The target is a barstar (barnase inhibitor) domain-containing protein from Enterococcaceae.

Target sequence, possibly a single domain of that protein: MKNQIKRISLQEESKIKSELRIEGYFVTEINATALTDDKTYLAEMKRAFEYNGNIENFNWLDDVMTDLYWLKNDKGYILFINNAQSIVYPYPENAPNNFSRVLFWMEFWEEEVENVVMGGKKKKFDVYLVY

Starting nanobody, numbered sequentially rather than by an antibody scheme: QVQLVESGGGLVQAGGSLRLSCAASGFKFSRIDEHWYRQAPGKEREWVAAIDLEEGTTHYADSVKGRFTISRDNAKNTVYLQMNSLKPEDTAVYYCNVWEITPDDIINIYWGQGTQVTVSS

Here is the predicted structure of the unmutated complex.
């Protein structure tokens, strides 16, 4: 299984989301313009992945994003990033670390989960960049 | 099968230089963006530098600007990271990271196994 990033147009987004939900994936979205501030980045990911606890730093966020058990989804996770043209790669001021965390989560669910979590199972974690 | 092989790591004194290489092969598609990441013990993997395939534009993390240079030799399918003025804070495992871009705008992400860089004071 290979977790992937796909670039799509705004016009394609609604149909693709609907098809992925019908297939049984957890589908969520964030706005790329929120990824330029640590607090709003944490808040957007918390909201998008329906986490009810506190997330006060990126290490805590990584723990949340490599768990996701409350979503109860065996098939996997699909993240849409809207307004992708504005911030995805690279951020001039350390924002690259924000996108690199998404890459880390994708690799975790693709491969590392079986190495580091007892009974861990690989899951889809795909990202759609909406332009 | 895609293969990324990093090399050029080692032990160096502060103020010294190293040149890392990432030899890439087995890609199905020719549109490739290439990145370097690093991870120090007990820390999170952080982005270091990138070279954009379409524009050839280079990008750097603030912590390495002016000291590190990323470049690509297309004939050898090899990306280099020239690291000058090294500091103990640069000590880490350095990873090659490749984005393979398909005609359908799918991006496949690949990681190398890493090469150790140790900077002593």
């Amino acid at each position: 299984m290979k977790n992937q990033i796909k670039r799509i147009s705004l016009q394609e987004e609604s149909k693709i989301k609907s098809e992925l939900r019908i297939e049984g994936y957890f589908v969520t979205e964030i706005n790329a313009t929120a990824l330029t501030d640590d607090k709003t980045y944490l808040a957007e990911m918390k909201r998008a992945f329906e986490y009810n606890g506190n997330i006060e730093n990126f290490n805590w966020l990584d723990d949340v994003m490599t768990d996701l058990y409350w979503l109860k989804n065996d098939k996997g996770y699909i993240l849409f990033i809207n307004n992708a043209q504005s911030i995805v790669y690279p951020y001039p001021e350390n924002a690259p670390n924000n996108f690199s965390r998404v890459l880390f989560w994708m690799e975790f669910w693709e491969e590392e989960v079986e190495n580091v979590v007892m009974g861990g199972k690989k899951k889809k974690f795909d990202v759609y960049l909406v332009y | 099968q895609v293969q990324l092989v990093e090399s050029g790591g080692g032990l160096v004194q502060a103020g010294g230089s190293l040149r890392l290489s990432c030899a890439a092969s087995g890609f199905k598609f020719s549109r490739i963006d290439e990145h370097w990441y690093r991870q120090a013990p007990g820390k999170e993997r952080e982005w270091v530098a990138a070279i954009d395939l379409e524009e050839g534009t280079t990008h750097y993390a603030d912590s390495v600007k002016g000291r590190f240079t990323i470049s690509r030799d297309n004939a050898k399918n090899t990306v280099y990271l020239q690291m000058n003025s090294l500091k103990p804070e640069d000590t880490a495992v350095y990873y090659c990271n490749v984005w393979e871009i398909t005609p359908d705008d799918i991006i496949n992400i690949y990681w190398g196994q890493g090469t150790q860089v140790t900077v002593s004071s």

All structures and binding effects described here came from computation, and none was measured.

The first trial made the substitution W99D in the nanobody's CDR3, and it was predicted to be severely damaging. In the starting design, W99 lay against Y89, F99 and L103 of the target. With aspartate there, no reliable binding pose emerged. A small, charged side chain cannot cover such a hydrophobic patch and is costly to remove from water, which probably explains the loss. The starting design remained the incumbent, the best design so far.

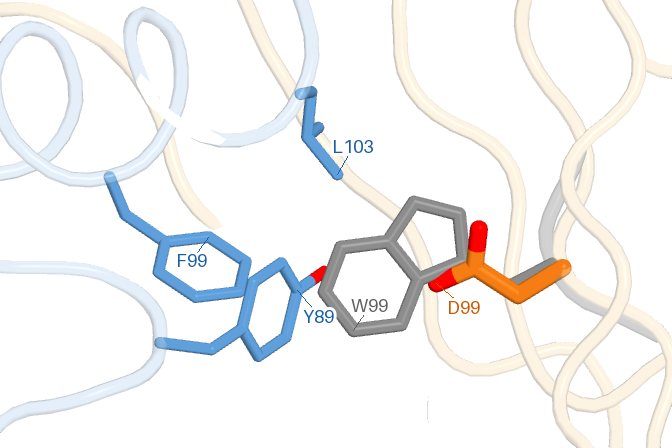
W99D laid onto the earlier pose near target Y89, F99 and L103, with the old side chain gray, the new one orange and the target's residues blue. In every panel, a dashed line is a polar contact in that particular model; the description keeps to bonds found in a majority of the models.

Trial 2 combined N97W, I106P and N108Y in CDR3 and was computed to be unfavorable. Binder N97 had only grazed target L103, while I106 had rested on target Q4 and K6, and N108 had packed against Q4 and hydrogen-bonded to it. The variant could not be placed with confidence. Proline may have distorted the stretch running alongside the target's first strand, or the larger aromatic rings may have fitted poorly, but these effects could not be separated. The substitutions were dropped.

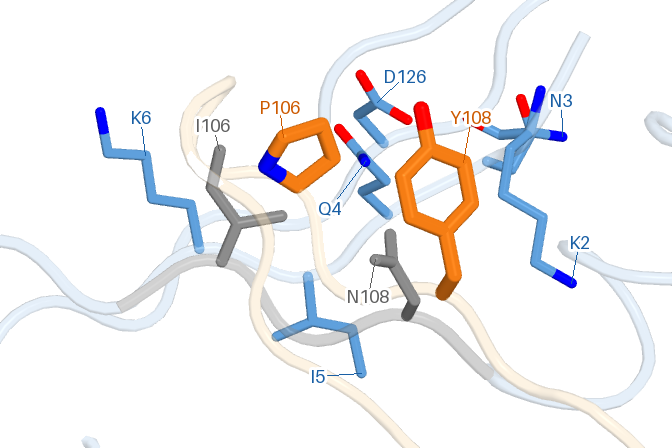
I106P and N108Y laid onto the earlier pose, beside target K2 to K6 and D126.

In trial 3, the CDR2 substitution I51W was predicted to be highly advantageous. Neither isoleucine nor tryptophan made a lasting contact with the target, but the pose shifted. Binder D52 gained a hydrogen bond to target Y89, H59 settled against the same tyrosine, and E44 met target F58. In exchange, binder Y37 left target S100, W99 left L103, and N108 lost its hydrogen bond to Q4. The benefit therefore appeared to be indirect, perhaps arising from a change in how CDR2 was presented. This design became the incumbent.

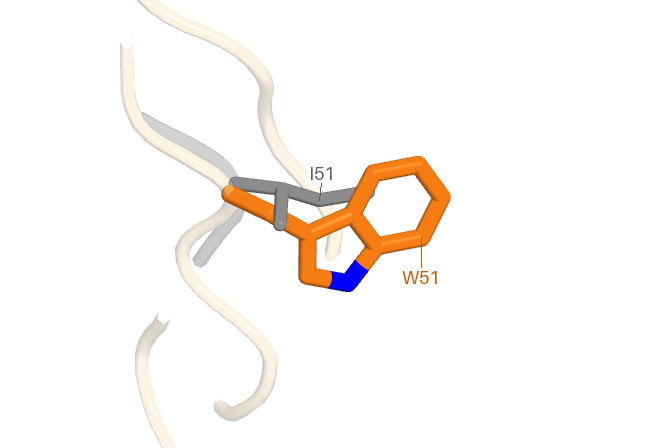
I51W, with the old binder laid onto the new pose and no target residue close enough to be drawn.

Trial 4 introduced F29H in CDR1, and the variant was predicted to bind more weakly. Position 29 had no steady contact with the target before or after. Elsewhere, binder W47 gained a backbone hydrogen bond with target N97, but target R7 lost both its packing against binder I101 and its salt bridge with D105. Phenylalanine at this position often anchors CDR1 in the nanobody's core, so a more polar ring may have unsettled the neighboring loops. F29 was retained.

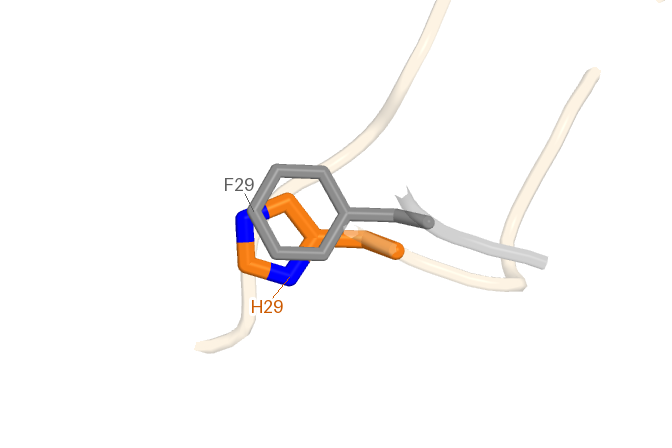
F29H, with no target residue near enough to be shown.

The CDR3 substitution I109V, in trial 5, was predicted to be neutral. Isoleucine had touched both I5 and L103 of the target, whereas valine, shorter by one carbon, reached only L103. Valine preserved the branched, hydrophobic character of the position, and the extra reach to I5 seemed dispensable. With no clear gain, the incumbent stood.

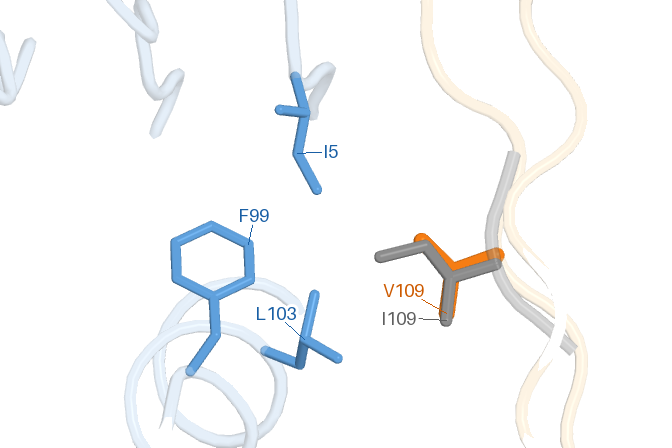
I109V beside target I5, F99 and L103.

Trial 6 brought together H59V in CDR2 with D104Y and I109A in CDR3, a combination predicted to be strongly deleterious. Binder H59 had leaned on target Y89, D104 had only brushed K6, and I109 had bridged I5 and L103. No trustworthy pose was found afterward. Shrinking the side chains at 59 and 109 could have weakened separate parts of the interface at once, although a contribution from the new tyrosine could not be excluded. None was kept.

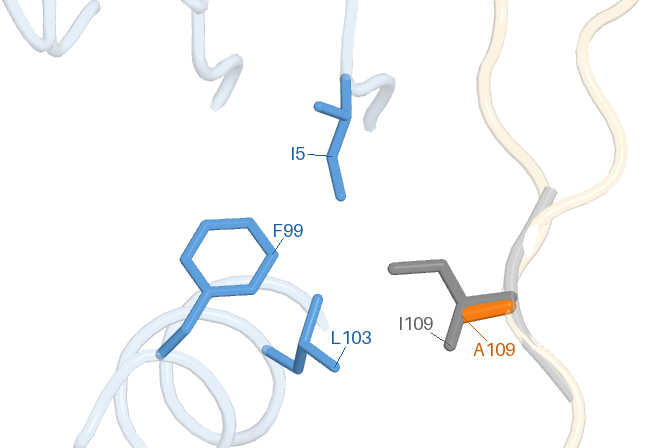
I109A laid onto the earlier pose, with target I5, F99 and L103.

In trial 7, H35W in CDR1 with I101F and I109F in CDR3 was computed to be very unfavorable. The original residues had all touched the target: H35 at Y89, I101 at R7, and I109 at I5 and L103. Each was replaced by a larger aromatic residue, and the resulting pose was too uncertain to interpret. Crowding was a plausible cause, since added bulk helps only where there is room for it, but no single ring could be blamed. The incumbent was unchanged.

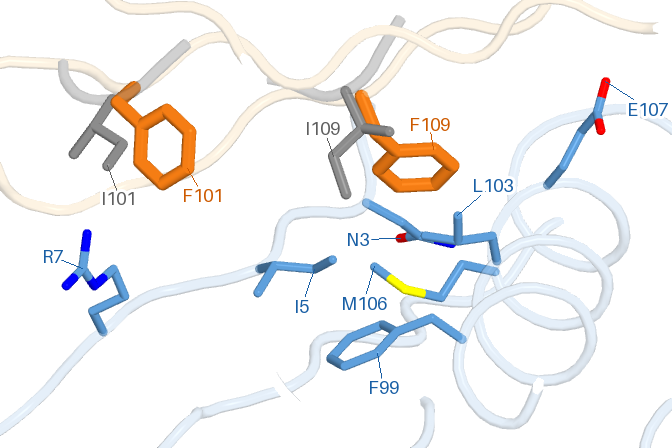
I109F and I101F among target residues including I5, R7, F99 and L103.

Trial 8 shortened a CDR3 side chain with I107A, which was predicted to be harmful. Binder I107 had formed a backbone-to-backbone hydrogen bond with target I5 and packed against I5 and R7. Alanine kept the bond and the contact with I5 but no longer reached R7. The pose also moved: binder W47 left target P90, A50 traded Y89 for Y91, and D52 lost its hydrogen bond to Y89, while Y37 and E44 picked up contacts with S100 and R101. The backbone bond alone was apparently insufficient to hold the arrangement, and isoleucine stayed.

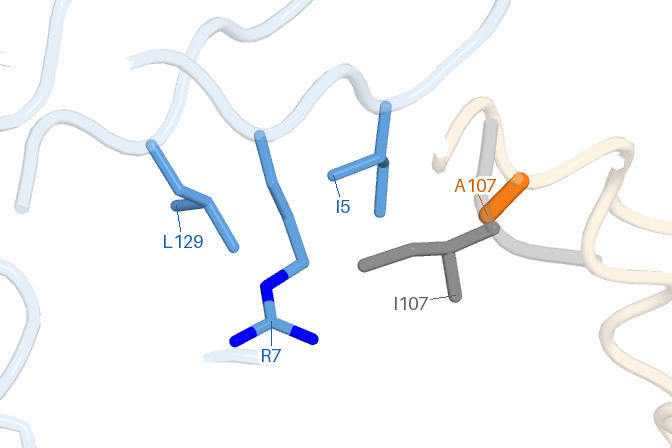
I107A next to target I5, R7 and L129.

Trial 9 placed I107V at the same position and was predicted to be tolerated. Valine maintained the backbone bond to target I5 and the packing against both I5 and R7. Nearby, binder I109 gained a contact with target F99, and D105 lost its salt bridge to R7. Comparison with alanine suggested that position 107 needed enough bulk to span I5 and R7. Valine and isoleucine also branch at the beta carbon, which suits the extended backbone of a paired strand. The variant did not displace the incumbent.

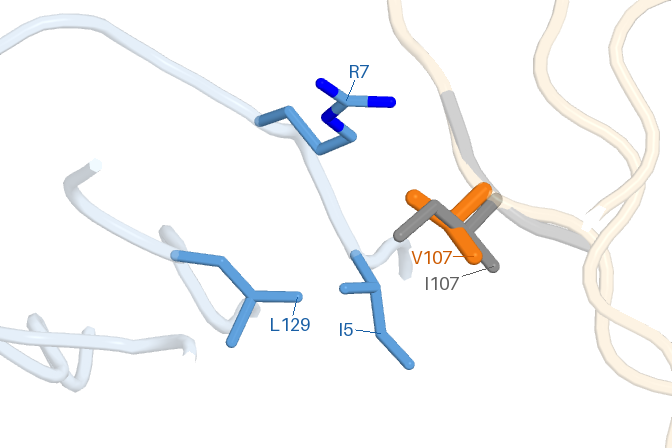
I107V next to target I5, R7 and L129.

For trial 10, the substitutions were H35I in CDR1 and D105K and I107E in CDR3, and together they were predicted to be severely deleterious. Binder H35 had contacted target Y89, D105 had held R7 through a backbone hydrogen bond, packing and a salt bridge, and I107 had paired with I5. The variant yielded no dependable pose. Lysine would bring a positive charge toward R7, and glutamate would put a charge against hydrophobic I5. Either could have hurt, as could the loss of the histidine ring, and the set was discarded.

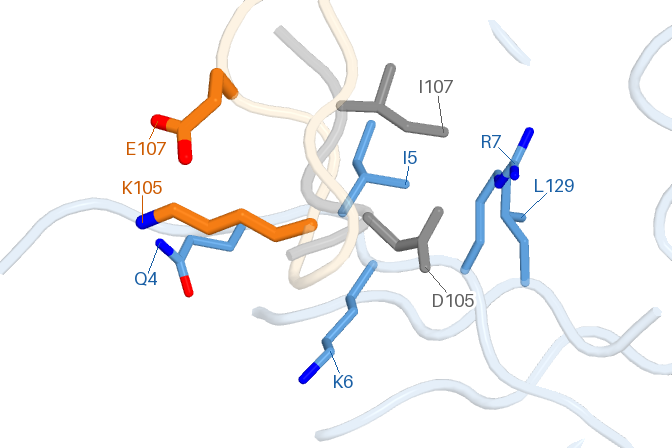
D105K and I107E laid onto the earlier pose, along target Q4 to R7 and near L129.

Trial 11 changed CDR3 with D104N, D105Q and I109Y, and the design was predicted to bind more weakly. Position 104 lost its marginal contact with target K6. Binder Q105 kept the backbone bond and packing with target R7 but replaced the salt bridge with an ordinary hydrogen bond. Y109 still covered target I5 and L103 and added a hydrogen bond to target E107, while binder W47 gained a backbone bond with N97. The contacts did not clearly explain the decline, though removing negative charge near K6 and R7 may have contributed. Extra hydrogen bonds were no guarantee of improvement, and the incumbent remained.

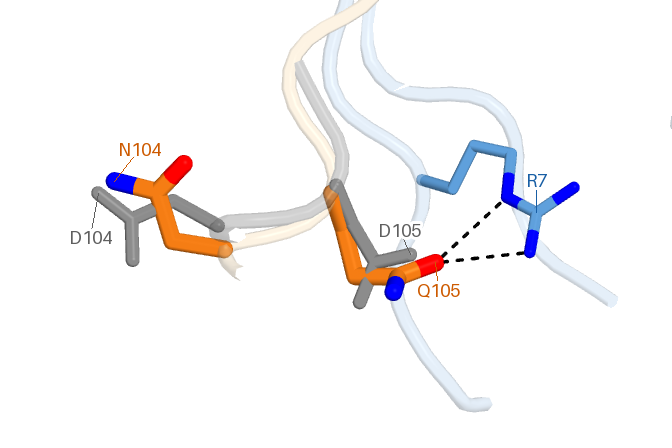
D105Q and D104N near target R7.

In trial 12, P103D in CDR3 was predicted to be harmless. Neither proline nor aspartate engaged the target consistently. The loop apparently did not depend on proline's rigidity here and could accept a charge. As it brought no benefit, the substitution was not carried forward.

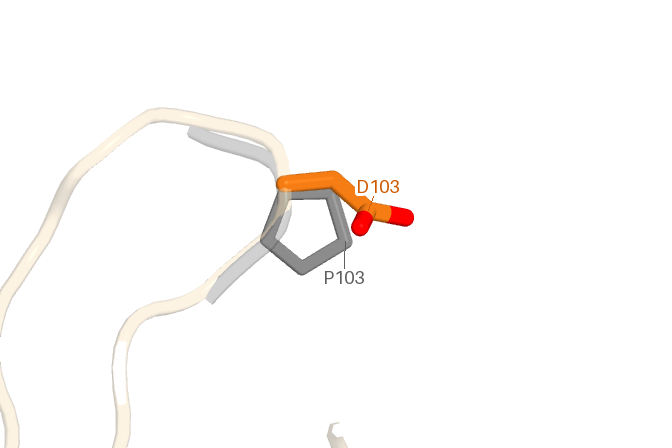
P103D, with no target residue within drawing range.

Trial 13 paired H59L in CDR2 with W99V and I109F in CDR3 and was computed to be unfavorable. Binder L59 still contacted target Y89, and F109 extended the old contacts with I5 and L103 to include target F99. However, W99 had been lying against target V88, F99 and L129, and valine reached none of them steadily. The pose shifted, and binder E44 left target F58. The vacated tryptophan site was the likeliest cause, in keeping with W99D, although this trial did not isolate it. All three substitutions were set aside.

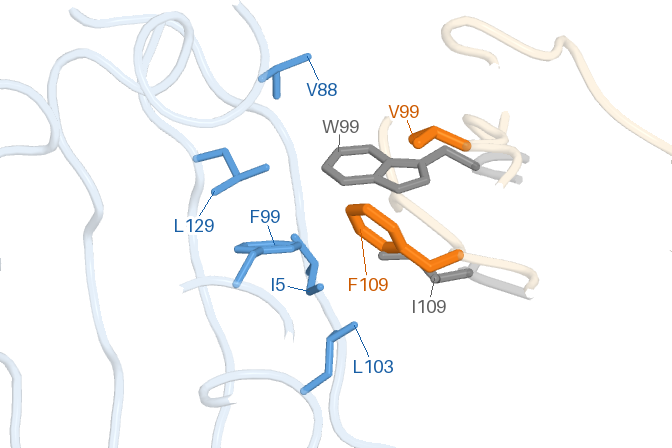
I109F and W99V with target I5, V88, F99, L103 and L129.

The CDR3 substitution D105P, in trial 14, was predicted to be highly damaging. It removed the aspartate that had packed against target R7 and bonded to it through both side chain and backbone, and no credible pose remained. Proline lacks an amide hydrogen and restricts the backbone, so it probably disrupted the strand pairing. Loss of the charge seemed a less likely explanation, because the salt bridge had disappeared in trial 9 without a predicted penalty. D105 stayed.

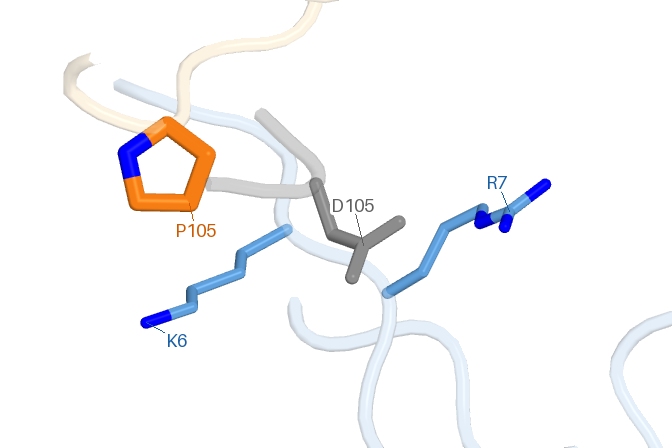
D105P laid onto the earlier pose, beside target K6 and R7.

Trial 15 combined I101L, P103E and I109V in CDR3, and the variant was predicted to bind more tightly. Binder L101 preserved the packing against target R7, E103 stayed clear of the target as proline had, and V109 touched L103 but not I5. Elsewhere, binder D33 gained a hydrogen bond to target Y89, K65 formed a salt bridge with E93, and R31 no longer sat close to the like-charged R7. D105 gave up its packing and salt bridge with R7. The gain may have come from these wider adjustments, but it could not be assigned to one substitution, and I109V alone had been predicted to be neutral. All three entered the new incumbent.

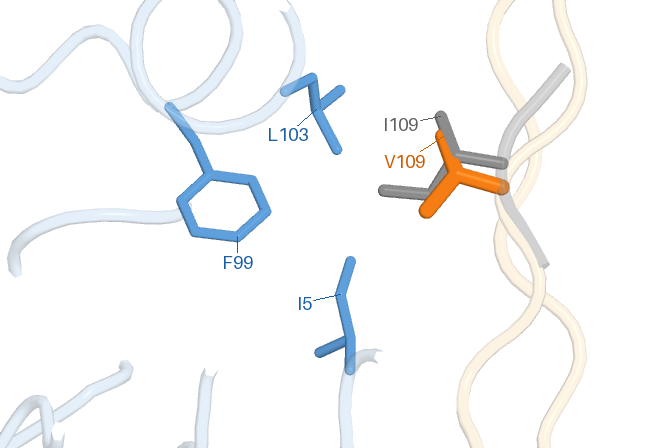
I109V beside target I5, F99 and L103.

In trial 16, W51I restored the original CDR2 residue and was predicted to be beneficial. Again, neither residue had a stable contact with the target. Binder Y37 regained target S100 and W47 formed its backbone bond with N97, while D52 let go of Y89 and K65 lost its salt bridge to E93. The contacts did not reveal why opposite substitutions at one position were each computed to help. The preference may have depended on the CDR3 changes made in between, which illustrated the value of retesting an early substitution in a later background. This variant became the incumbent.

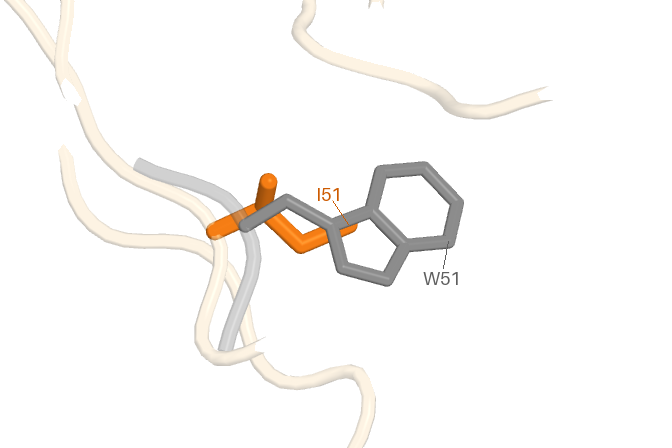
W51I, with no target residue close enough to appear.

Trial 17 made I32L and D33N in CDR1 and D105A in CDR3, and was computed to be strongly unfavorable. Binder L32, like isoleucine, only skimmed target R7, and A105 retained the backbone bond to it. N33 still packed against target Y89 but lost the hydrogen bond that aspartate had made. That loss, along with the removal of negative charge from a binder facing R7, could have contributed, though the modest contact changes did not fully account for so large a drop. The incumbent was kept.

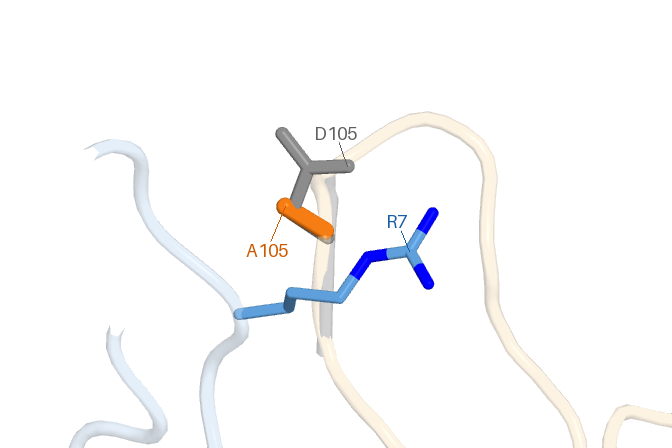
D105A beside target R7.

The best design overall was the one from trial 16, which differed from the start by I101L, P103E and I109V. It had a confidently modelled interface and was predicted to bind much more tightly than the starting nanobody.

Final sequence: QVQLVESGGGLVQAGGSLRLSCAASGFKFSRIDEHWYRQAPGKEREWVAAIDLEEGTTHYADSVKGRFTISRDNAKNTVYLQMNSLKPEDTAVYYCNVWELTEDDIINVYWGQGTQVTVSS

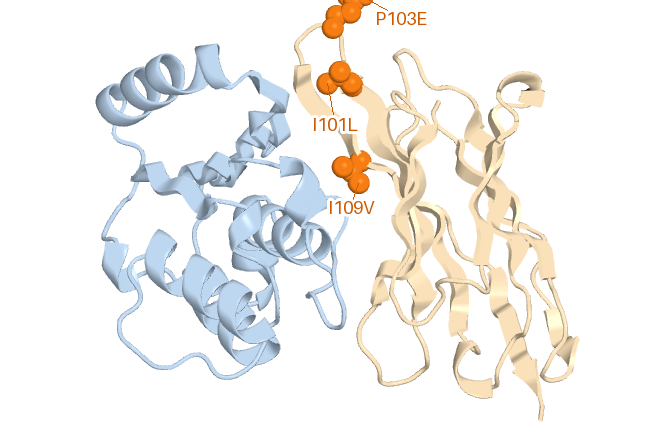
The whole final complex, with the target pale blue, the binder pale orange and the side chains that differ from the start as orange spheres.

Against this target, the predictions favored a CDR3 that paired with the first strand, through backbone hydrogen bonds from binder positions 105 and 107 to target R7 and I5, with binder I106 resting on Q4 and K6. They favored a large aromatic residue, tryptophan, at binder position 99 to cover target V88, F99 and L129. Branched aliphatic side chains suited the surrounding positions: isoleucine or valine at 107 against target I5 and at 109 against target L103, and leucine or isoleucine at 101 against R7. Binder position 103 accepted acidic residues, while the preference at 51 seemed to depend on context.

The other center of the modelled interface was target Y89, surrounded by binder D33, H35, A50 and H59, with D33 supplying a hydrogen bond. Framework residues Y37 and W47 added packing against target S100, P90 and N97, and binder E44 and E54 formed salt bridges with target R101 and R7. The predictions argued against proline at binder position 105, small or charged residues at 99, alanine at 107 and histidine at 29. Less certainly, because the evidence came from combined substitutions, they also disfavored adding several bulky rings at once or stripping acidic residues from the loops facing R7 and Y89.